User: What is the target?

Advisor: It is a DUF961 family protein from Bacillota, possibly a single domain of it.

User: Here is the target sequence: MAKVMKIIPDINKTFGDLMYLGKEDRFLYVDGKKGETPTGAIYKLASSIQGGEVSVYIEGTPKEFGFMSKVSVKDVEITHRAQVSGNFANVITAINAVDIVSVDKNSSNQGNQAPGAK

And here is the starting minibinder, 92 residues long: GFDFKKIKALTLTQKLGTEEGSVDVSVSSDKGEKKFTLSILDDDDDTYIIALTGDGEVKEKKVKKSDLPDLSNALALSKELNRIVMEILNNN

A model of the two together, with the target as the first chain:
Amino acid sequence: MAKVMKIIPDINKTFGDLMYLGKEDRFLYVDGKKGETPTGAIYKLASSIQGGEVSVYIEGTPKEFGFMSKVSVKDVEITHRAQVSGNFANVITAINAVDIVSVDKNSSNQGNQAPGAK
Amino acid sequence: GFDFKKIKALTLTQKLGTEEGSVDVSVSSDKGEKKFTLSILDDDDDTYIIALTGDGEVKEKKVKKSDLPDLSNALALSKELNRIVMEILNNN
């Protein structure tokens, strides 16, 4: 007897450890004019399980983290789009989340009290 | 009607960290867009059934469990499911 299996993907088994590499702010355009404040950002994160950089889009005021600080993402949605052209398919993966947070609260304070003369 | 042989795009959407695990499938063609829910059924020791349900239809394909990655790894799973869904739709 066949039994429906719930697909319960695991953020940790998908991404492993995530390290912050940077972000690209995103803006809303109104009447062809770029808004004054970003409405979200694409976060560039190094994933231990994926073995490379993943890009995660998150709406809301962008957050700043230290380079290579450990972060986690919340409520992830993965969209995998295959666009067919003749006998060839172009594949685009989009990863969205609702929030990104520092995993180690001390890393946000760790040495950050003296950011240097940069 | 809708012609699955003329698919322009196929989109799979997975949500992580929810209790109701499902995969939403959107299929685009020159005649518009159709949506399905993808389910994986535990058929027997070696086999899953991949089922697409939408518009009162059920389209199915049996696959070997060894042909799928760990179901908890959403990125690996999406790649294989995309291929399998294309096979299901092109064969109907």
């Amino acid at each position: 007897m066949a039994k429906v299996m719930k697909i319960i993907p695991d953020i940790n088994k998908t991404f492993g450890d995530l390290m912050y590499l940077g972000k690209e702010d995103r803006f809303l355009y109104v009447d062809g004019k770029k808004g004054e404040t970003p409405t979200g950002a694409i976060y560039k994160l190094a994933s231990s399980i994926q073995g490379g950089e993943v890009s995660v889009y998150i709406e809301g005021t962008p957050k700043e983290f230290g380079f290579m600080s450990k972060v986690s993402v919340k409520d992830v949605e993965i969209t995998h789009r295959a666009q067919v052209s003749g006998n060839f398919a172009n594949v685009i993966t989009a990863i969205n989340a609702v929030d990104i947070v520092s995993v180690d609260k001390n890393s946000s304070n760790q040495g950050n009290q003296a950011p240097g003369a940069k | 009607g809708f012609d699955f042989k003329k698919i322009k795009a196929l989109t799979l959407t997975q949500k992580l960290g929810t209790e109701e695990g499902s995969v939403d499938v959107s299929v685009s063609s020159d005649k518009g867009e159709k949506k399905f829910t993808l389910s994986i059924l535990d058929d027997d020791d070696d086999t899953y059934i991949i089922a697409l349900t939408g518009d009162g239809e059920v389209k199915e394909k049996k696959v070997k469990k060894s042909d799928l990655p760990d179901l908890s790894n959403a990125l690996a799973l999406s790649k294989e499911l995309n291929r399998i869904v294309m096979e299901i739709l092109n064969n109907n």

Where does it sit?

Advisor: Its first strand pairs with the target from V76 to V84, its third strand follows the target's N-terminal stretch, and its helix lies against target T14 and H80. Nothing here is measured: structures and outcomes alike are computed predictions.

User: In the first round, does Q14M+K79R weaken or strengthen the binder's grip?

Advisor: It strengthens the predicted grip, and this becomes the working design. Binder M14 keeps the backbone hydrogen bond to target I78 and adds nonpolar packing against target P9. In the helix, R79 rests against target H80 as lysine did and adds a hydrogen bond, although binder T11 and S78 lose contacts. Either edit could supply the gain.

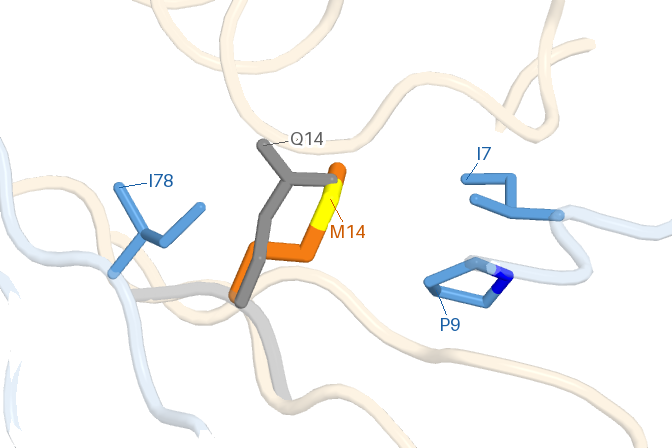
Q14M beside target I7, P9 and I78, with the old side chain gray, the new one orange and target residues blue. Dashes in these pictures mark polar contacts in a single prediction; a bond that most other predictions lack is treated as absent in the text.

User: K15Y+D42S would impair recognition of the target. True?

Advisor: True, predicted recognition suffers, so the pair is dropped. Binder Y15 still lies against target E77, while S42 retains the backbone bond to target K3 and meets M5. Removing a positive charge beside the acidic E77 may be the cost.

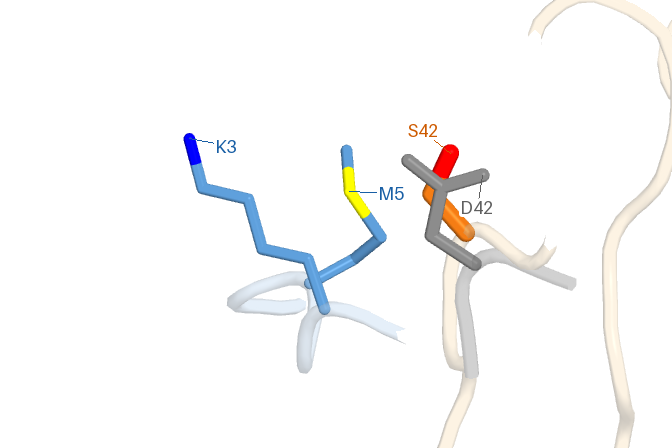
D42S with target K3 and M5.

User: Would I7P+A9Y be worth keeping for binding?

Advisor: No, predicted binding declines. Binder loop position 7 only grazes target V84 either way, while Y9 in the first strand lies across target R81 and Q83, which alanine hardly reached. The added contact does not explain the decline.

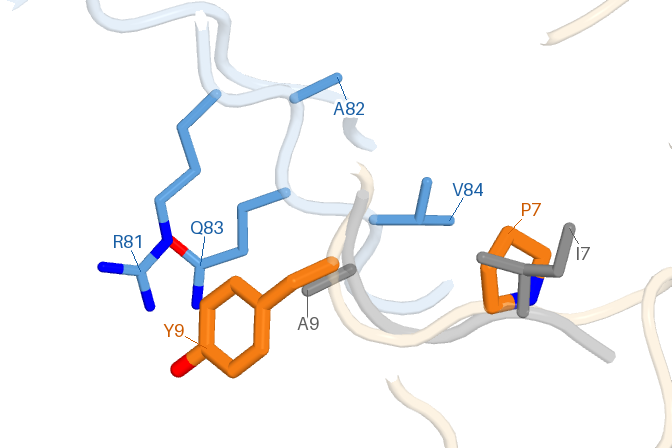
I7P+A9Y near target R81, A82, Q83 and V84.

User: Does A9G+L16F loosen or tighten the grip?

Advisor: Neither; the modelled grip is essentially unchanged, and the working design stays. Binder G9 makes as little contact as alanine. F16 preserves leucine's contacts with target P9, I11 and V76 and also reaches D10 and I78, suggesting that this nonpolar patch has room for a ring.

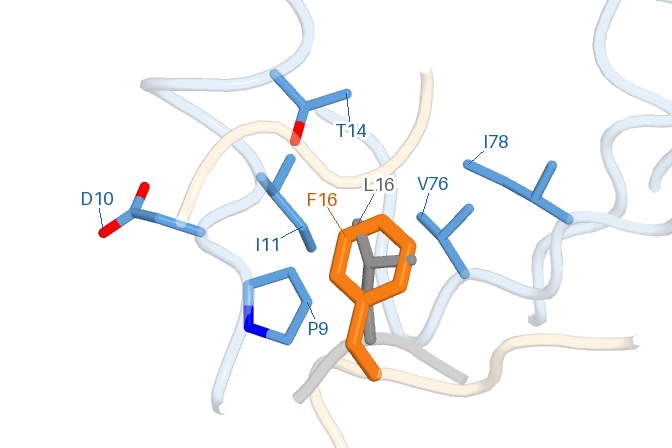
L16F among target P9, D10, I11, V76 and I78.

User: Is it true that L10M+E19R would impair recognition?

Advisor: No, computed recognition holds steady, and neither edit is kept. Binder position 10 bonds to target A82 through its backbone, which methionine does too. Loop position 19 has no lasting target contact with either charge.

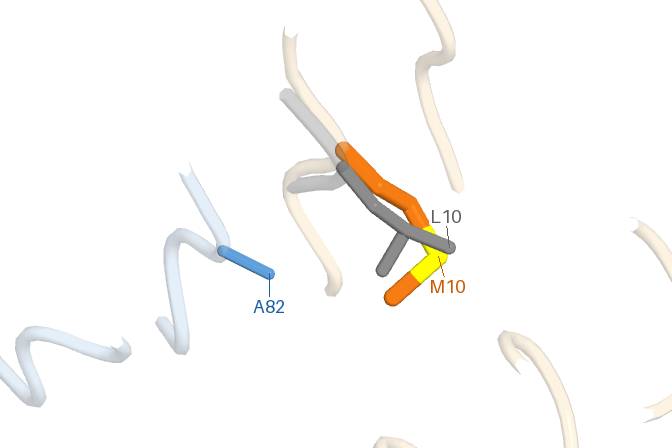
L10M opposite target A82.

User: If L41W+N73Q+A74T were adopted, would it be worth keeping?

Advisor: No, predicted binding falls sharply. Binder W41 presses on target K3 and V4, which leucine only brushed, and Q73 stays peripheral. T74 adds a hydrogen bond to target T14 and contact with I78. The extra bulk may fit poorly, but the contacts reveal no clear culprit.

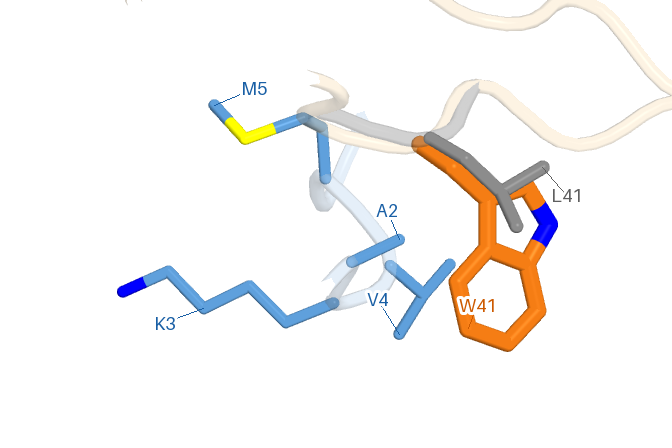
L41W beside target A2, K3, V4 and M5.

User: Does T11Y+L16H+N82H weaken or strengthen the grip?

Advisor: It weakens the predicted grip and is set aside. Binder Y11 gains a hydrogen bond to target R81, and H82 trades a bond to target H80's backbone for packing on A82 and V91. Binder H16 loses contact with target I11, so a polar ring may suit that patch less well than leucine or phenylalanine.

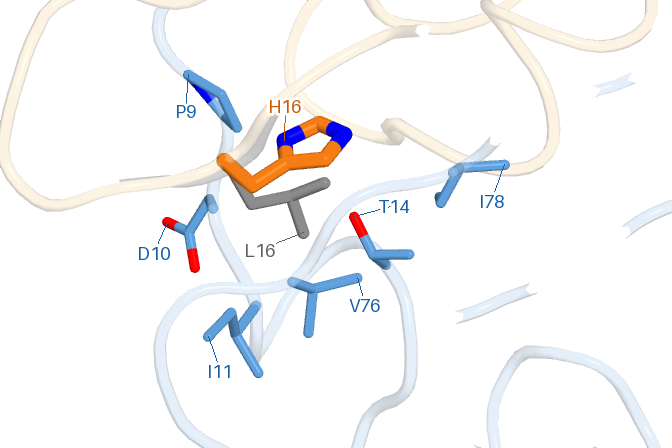
L16H among target P9, I11, V76 and I78.

User: G17K+L41K+D42P would impair recognition. True?

Advisor: True, and severely in the prediction, so all are discarded. No reliable pose emerges, leaving the new contacts unknown. In the working design, G17 and L41 touch the target lightly, while D42 pairs with the backbone of target K3. Proline lacks an amide hydrogen and could disrupt that pairing, though this round cannot separate the edits.

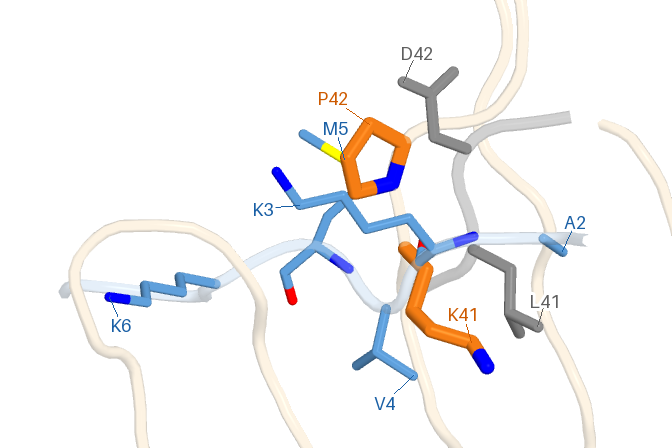
L41K+D42P laid onto the earlier design's pose, beside target A2 through K6.

User: Would L16K+L41K be worth adopting?

Advisor: No, expected binding drops steeply. Binder K41 gains packing on target A2 and V4, but K16 loses leucine's close fit against target P9, I11 and V76, along with the backbone bond to V76. A charge in that nonpolar patch is a plausible cause.

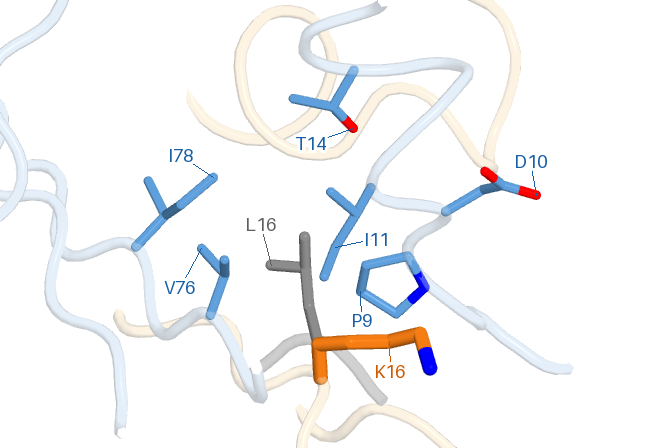
L16K near target P9, I11, V76 and I78.

User: What does L10V+E19V do to the grip?

Advisor: It weakens the modelled grip, so the working design stands. Binder V10 keeps the backbone bond to target A82, and position 19 still makes no steady contact. The contacts leave this loss unexplained.

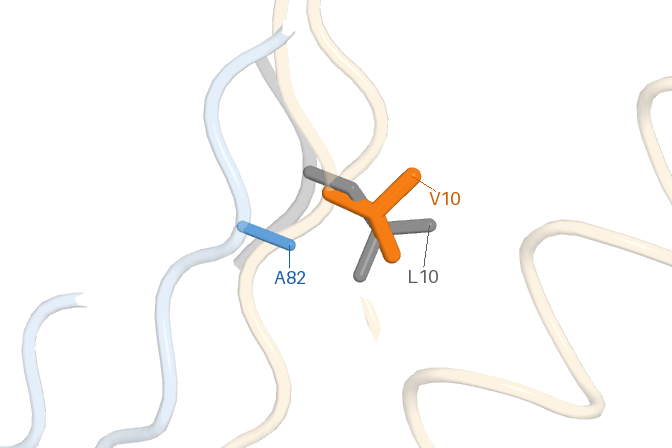
L10V opposite target A82.

User: G21A+L71Q would impair recognition. Is that so?

Advisor: No, predicted recognition improves, and both edits join the working design. In the binder's second strand, A21 keeps the backbone bond to target I7 and now nestles against I7 and P9. Loop residue Q71 gives up leucine's packing on target M5 and only skims that stretch. Alanine's methyl may fill a small nonpolar gap, though neither edit is tested alone.

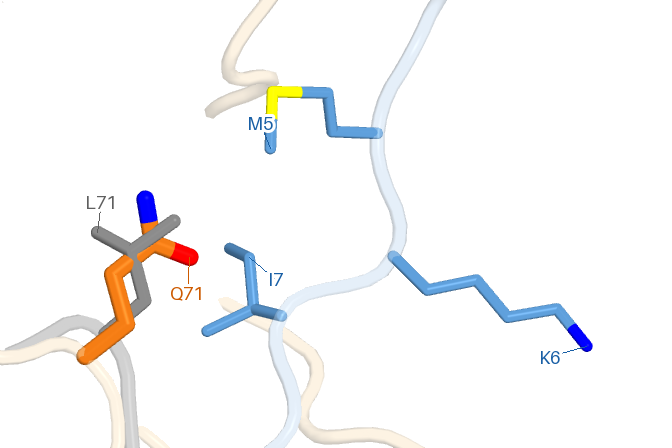
L71Q beside target M5, K6 and I7.

User: Would K8F+I40E+L75Q be worth keeping?

Advisor: No, computed binding declines greatly. Binder F8 keeps the backbone bond to target V84, but E40 loses packing on target M5, and Q75 loses target I78. Binder A21 also loses its hold on target I7 and P9. Putting polar side chains against hydrophobic partners probably contributes.

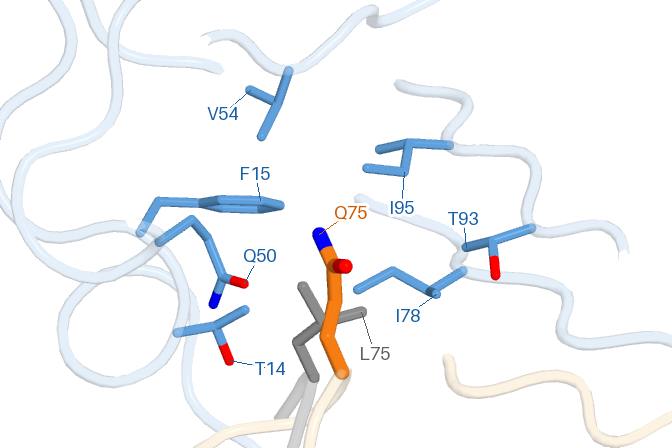
L75Q among target T14, F15, Q50, I78 and I95.

User: Does E19A+A21K+I40L loosen or tighten the grip?

Advisor: It loosens the predicted grip and is not kept. Binder A19 loses a faint contact with target I8, and L40 no longer packs against target M5. Binder K21 forfeits alanine's backbone bond to target I7 and its packing on I7 and P9, suggesting that lysine is too large there.

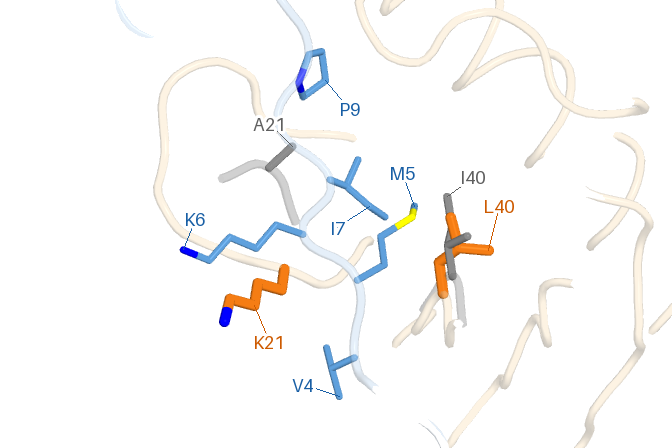
A21K+I40L near target M5, K6, I7 and P9.

User: A9E+S72G+L77F would impair recognition. True?

Advisor: Not true; recognition is predicted to improve, and all three enter the working design. Binder E9 hydrogen-bonds to target Q83, which alanine scarcely reached. G72 loses packing on target K13 but retains backbone bonds to D10 and T14, while binder D70 gains a salt bridge to that lysine. In the helix, F77 covers target I7, which leucine only grazed. Any of these could contribute.

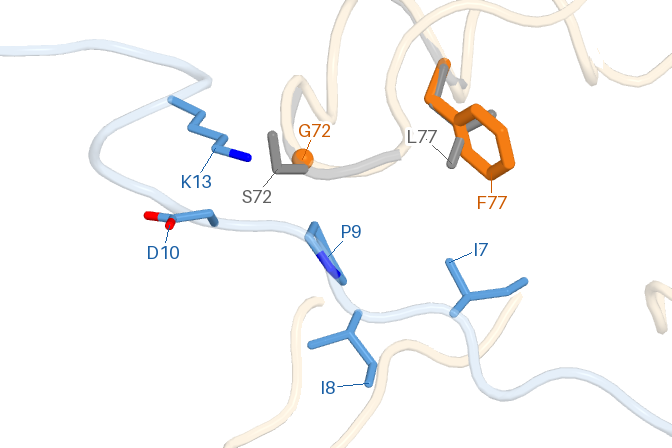
S72G+L77F beside target I7, P9, D10 and K13.

User: If L16P+D42I were adopted, would it help binding?

Advisor: No, predicted binding is far poorer, and the pair is dropped. There is no dependable pose to inspect. Binder L16 and D42 normally pair with the backbones of target V76 and K3, respectively; proline could break the first pairing while also removing leucine's packing.

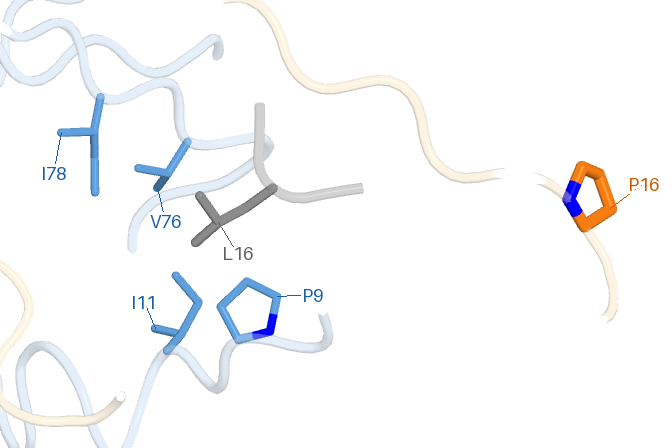
L16P laid onto the earlier design's pose, near target P9, I11, V76 and I78.

User: Does E9W+T13Y weaken or strengthen the grip?

Advisor: It greatly weakens the modelled grip, so neither edit stays. Binder W9 lies against target R81 and Q83 but loses the hydrogen bond to Q83. Binder Y13 loses threonine's bond to target T79 and its contact with E77. Large rings seem poorly suited to this polar face, consistent with the round containing A9Y.

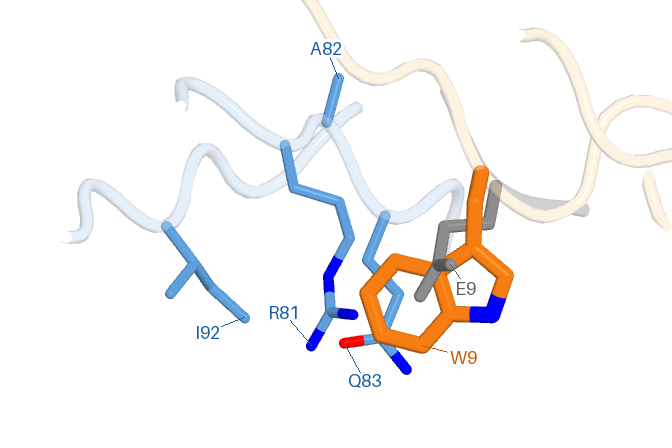
E9W beside target R81, A82, Q83 and I92.

User: Is it true that T37A+D42I would impair recognition?

Advisor: No, predicted recognition stays level, and the working design is unchanged. Binder position 37 has no stable target contact either way. I42 keeps the backbone bond to target K3 and adds packing on M5. This tolerance points to L16P as the likelier problem in L16P+D42I.

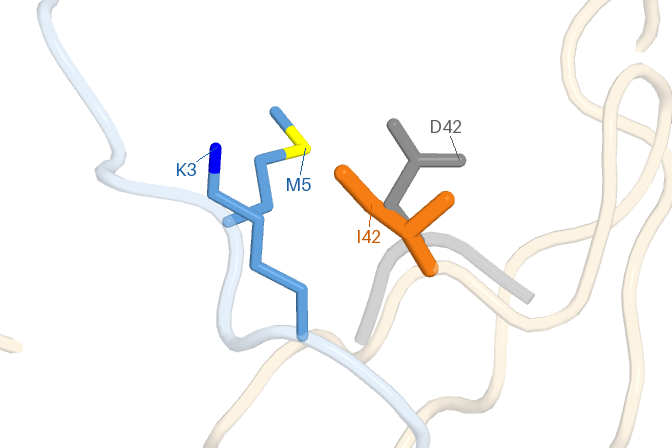
D42I with target K3 and M5.

User: Which design comes out best overall?

Advisor: The one carrying A9E+Q14M+G21A+L71Q+S72G+L77F+K79R. It is predicted to bind far better than the start, with a confidently modelled interface.

Its sequence is: GFDFKKIKELTLTMKLGTEEASVDVSVSSDKGEKKFTLSILDDDDDTYIIALTGDGEVKEKKVKKSDLPDQGNALAFSRELNRIVMEILNNN

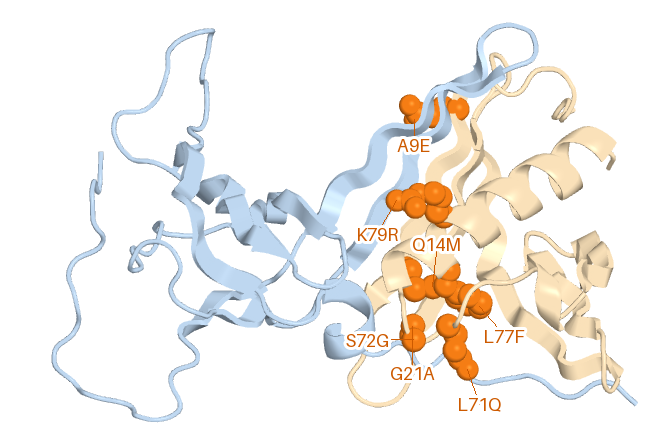
The final complex, with the target pale blue, the binder pale orange and side chains that differ from the start as orange spheres.

User: What does this target want from a binder?

Advisor: The predictions favor backbone pairing along two stretches: binder positions 8, 10, 12, 14 and 16 with target V84 back to V76, and binder 21, 40 and 42 with target I7, M5 and K3.

On that frame, they favor nonpolar binder side chains: leucine or phenylalanine at 16, a small alanine at 21, isoleucine at 40, leucine at 75 and phenylalanine at 77. Facing target Q83 and T79, they favor hydrogen-bonding partners such as binder E9 and T13. Binder M14, Q71, G72 and R79 also belong to improved combinations.

They disfavor proline in the paired strands, polar or charged residues at binder 16, 40 and 75, a long side chain at 21, and large rings at 9 and 13. Every round replacing binder L41 also fares far worse. Because the edits come in groups, these individual preferences remain inferences, and extra contacts alone do not ensure better predicted binding.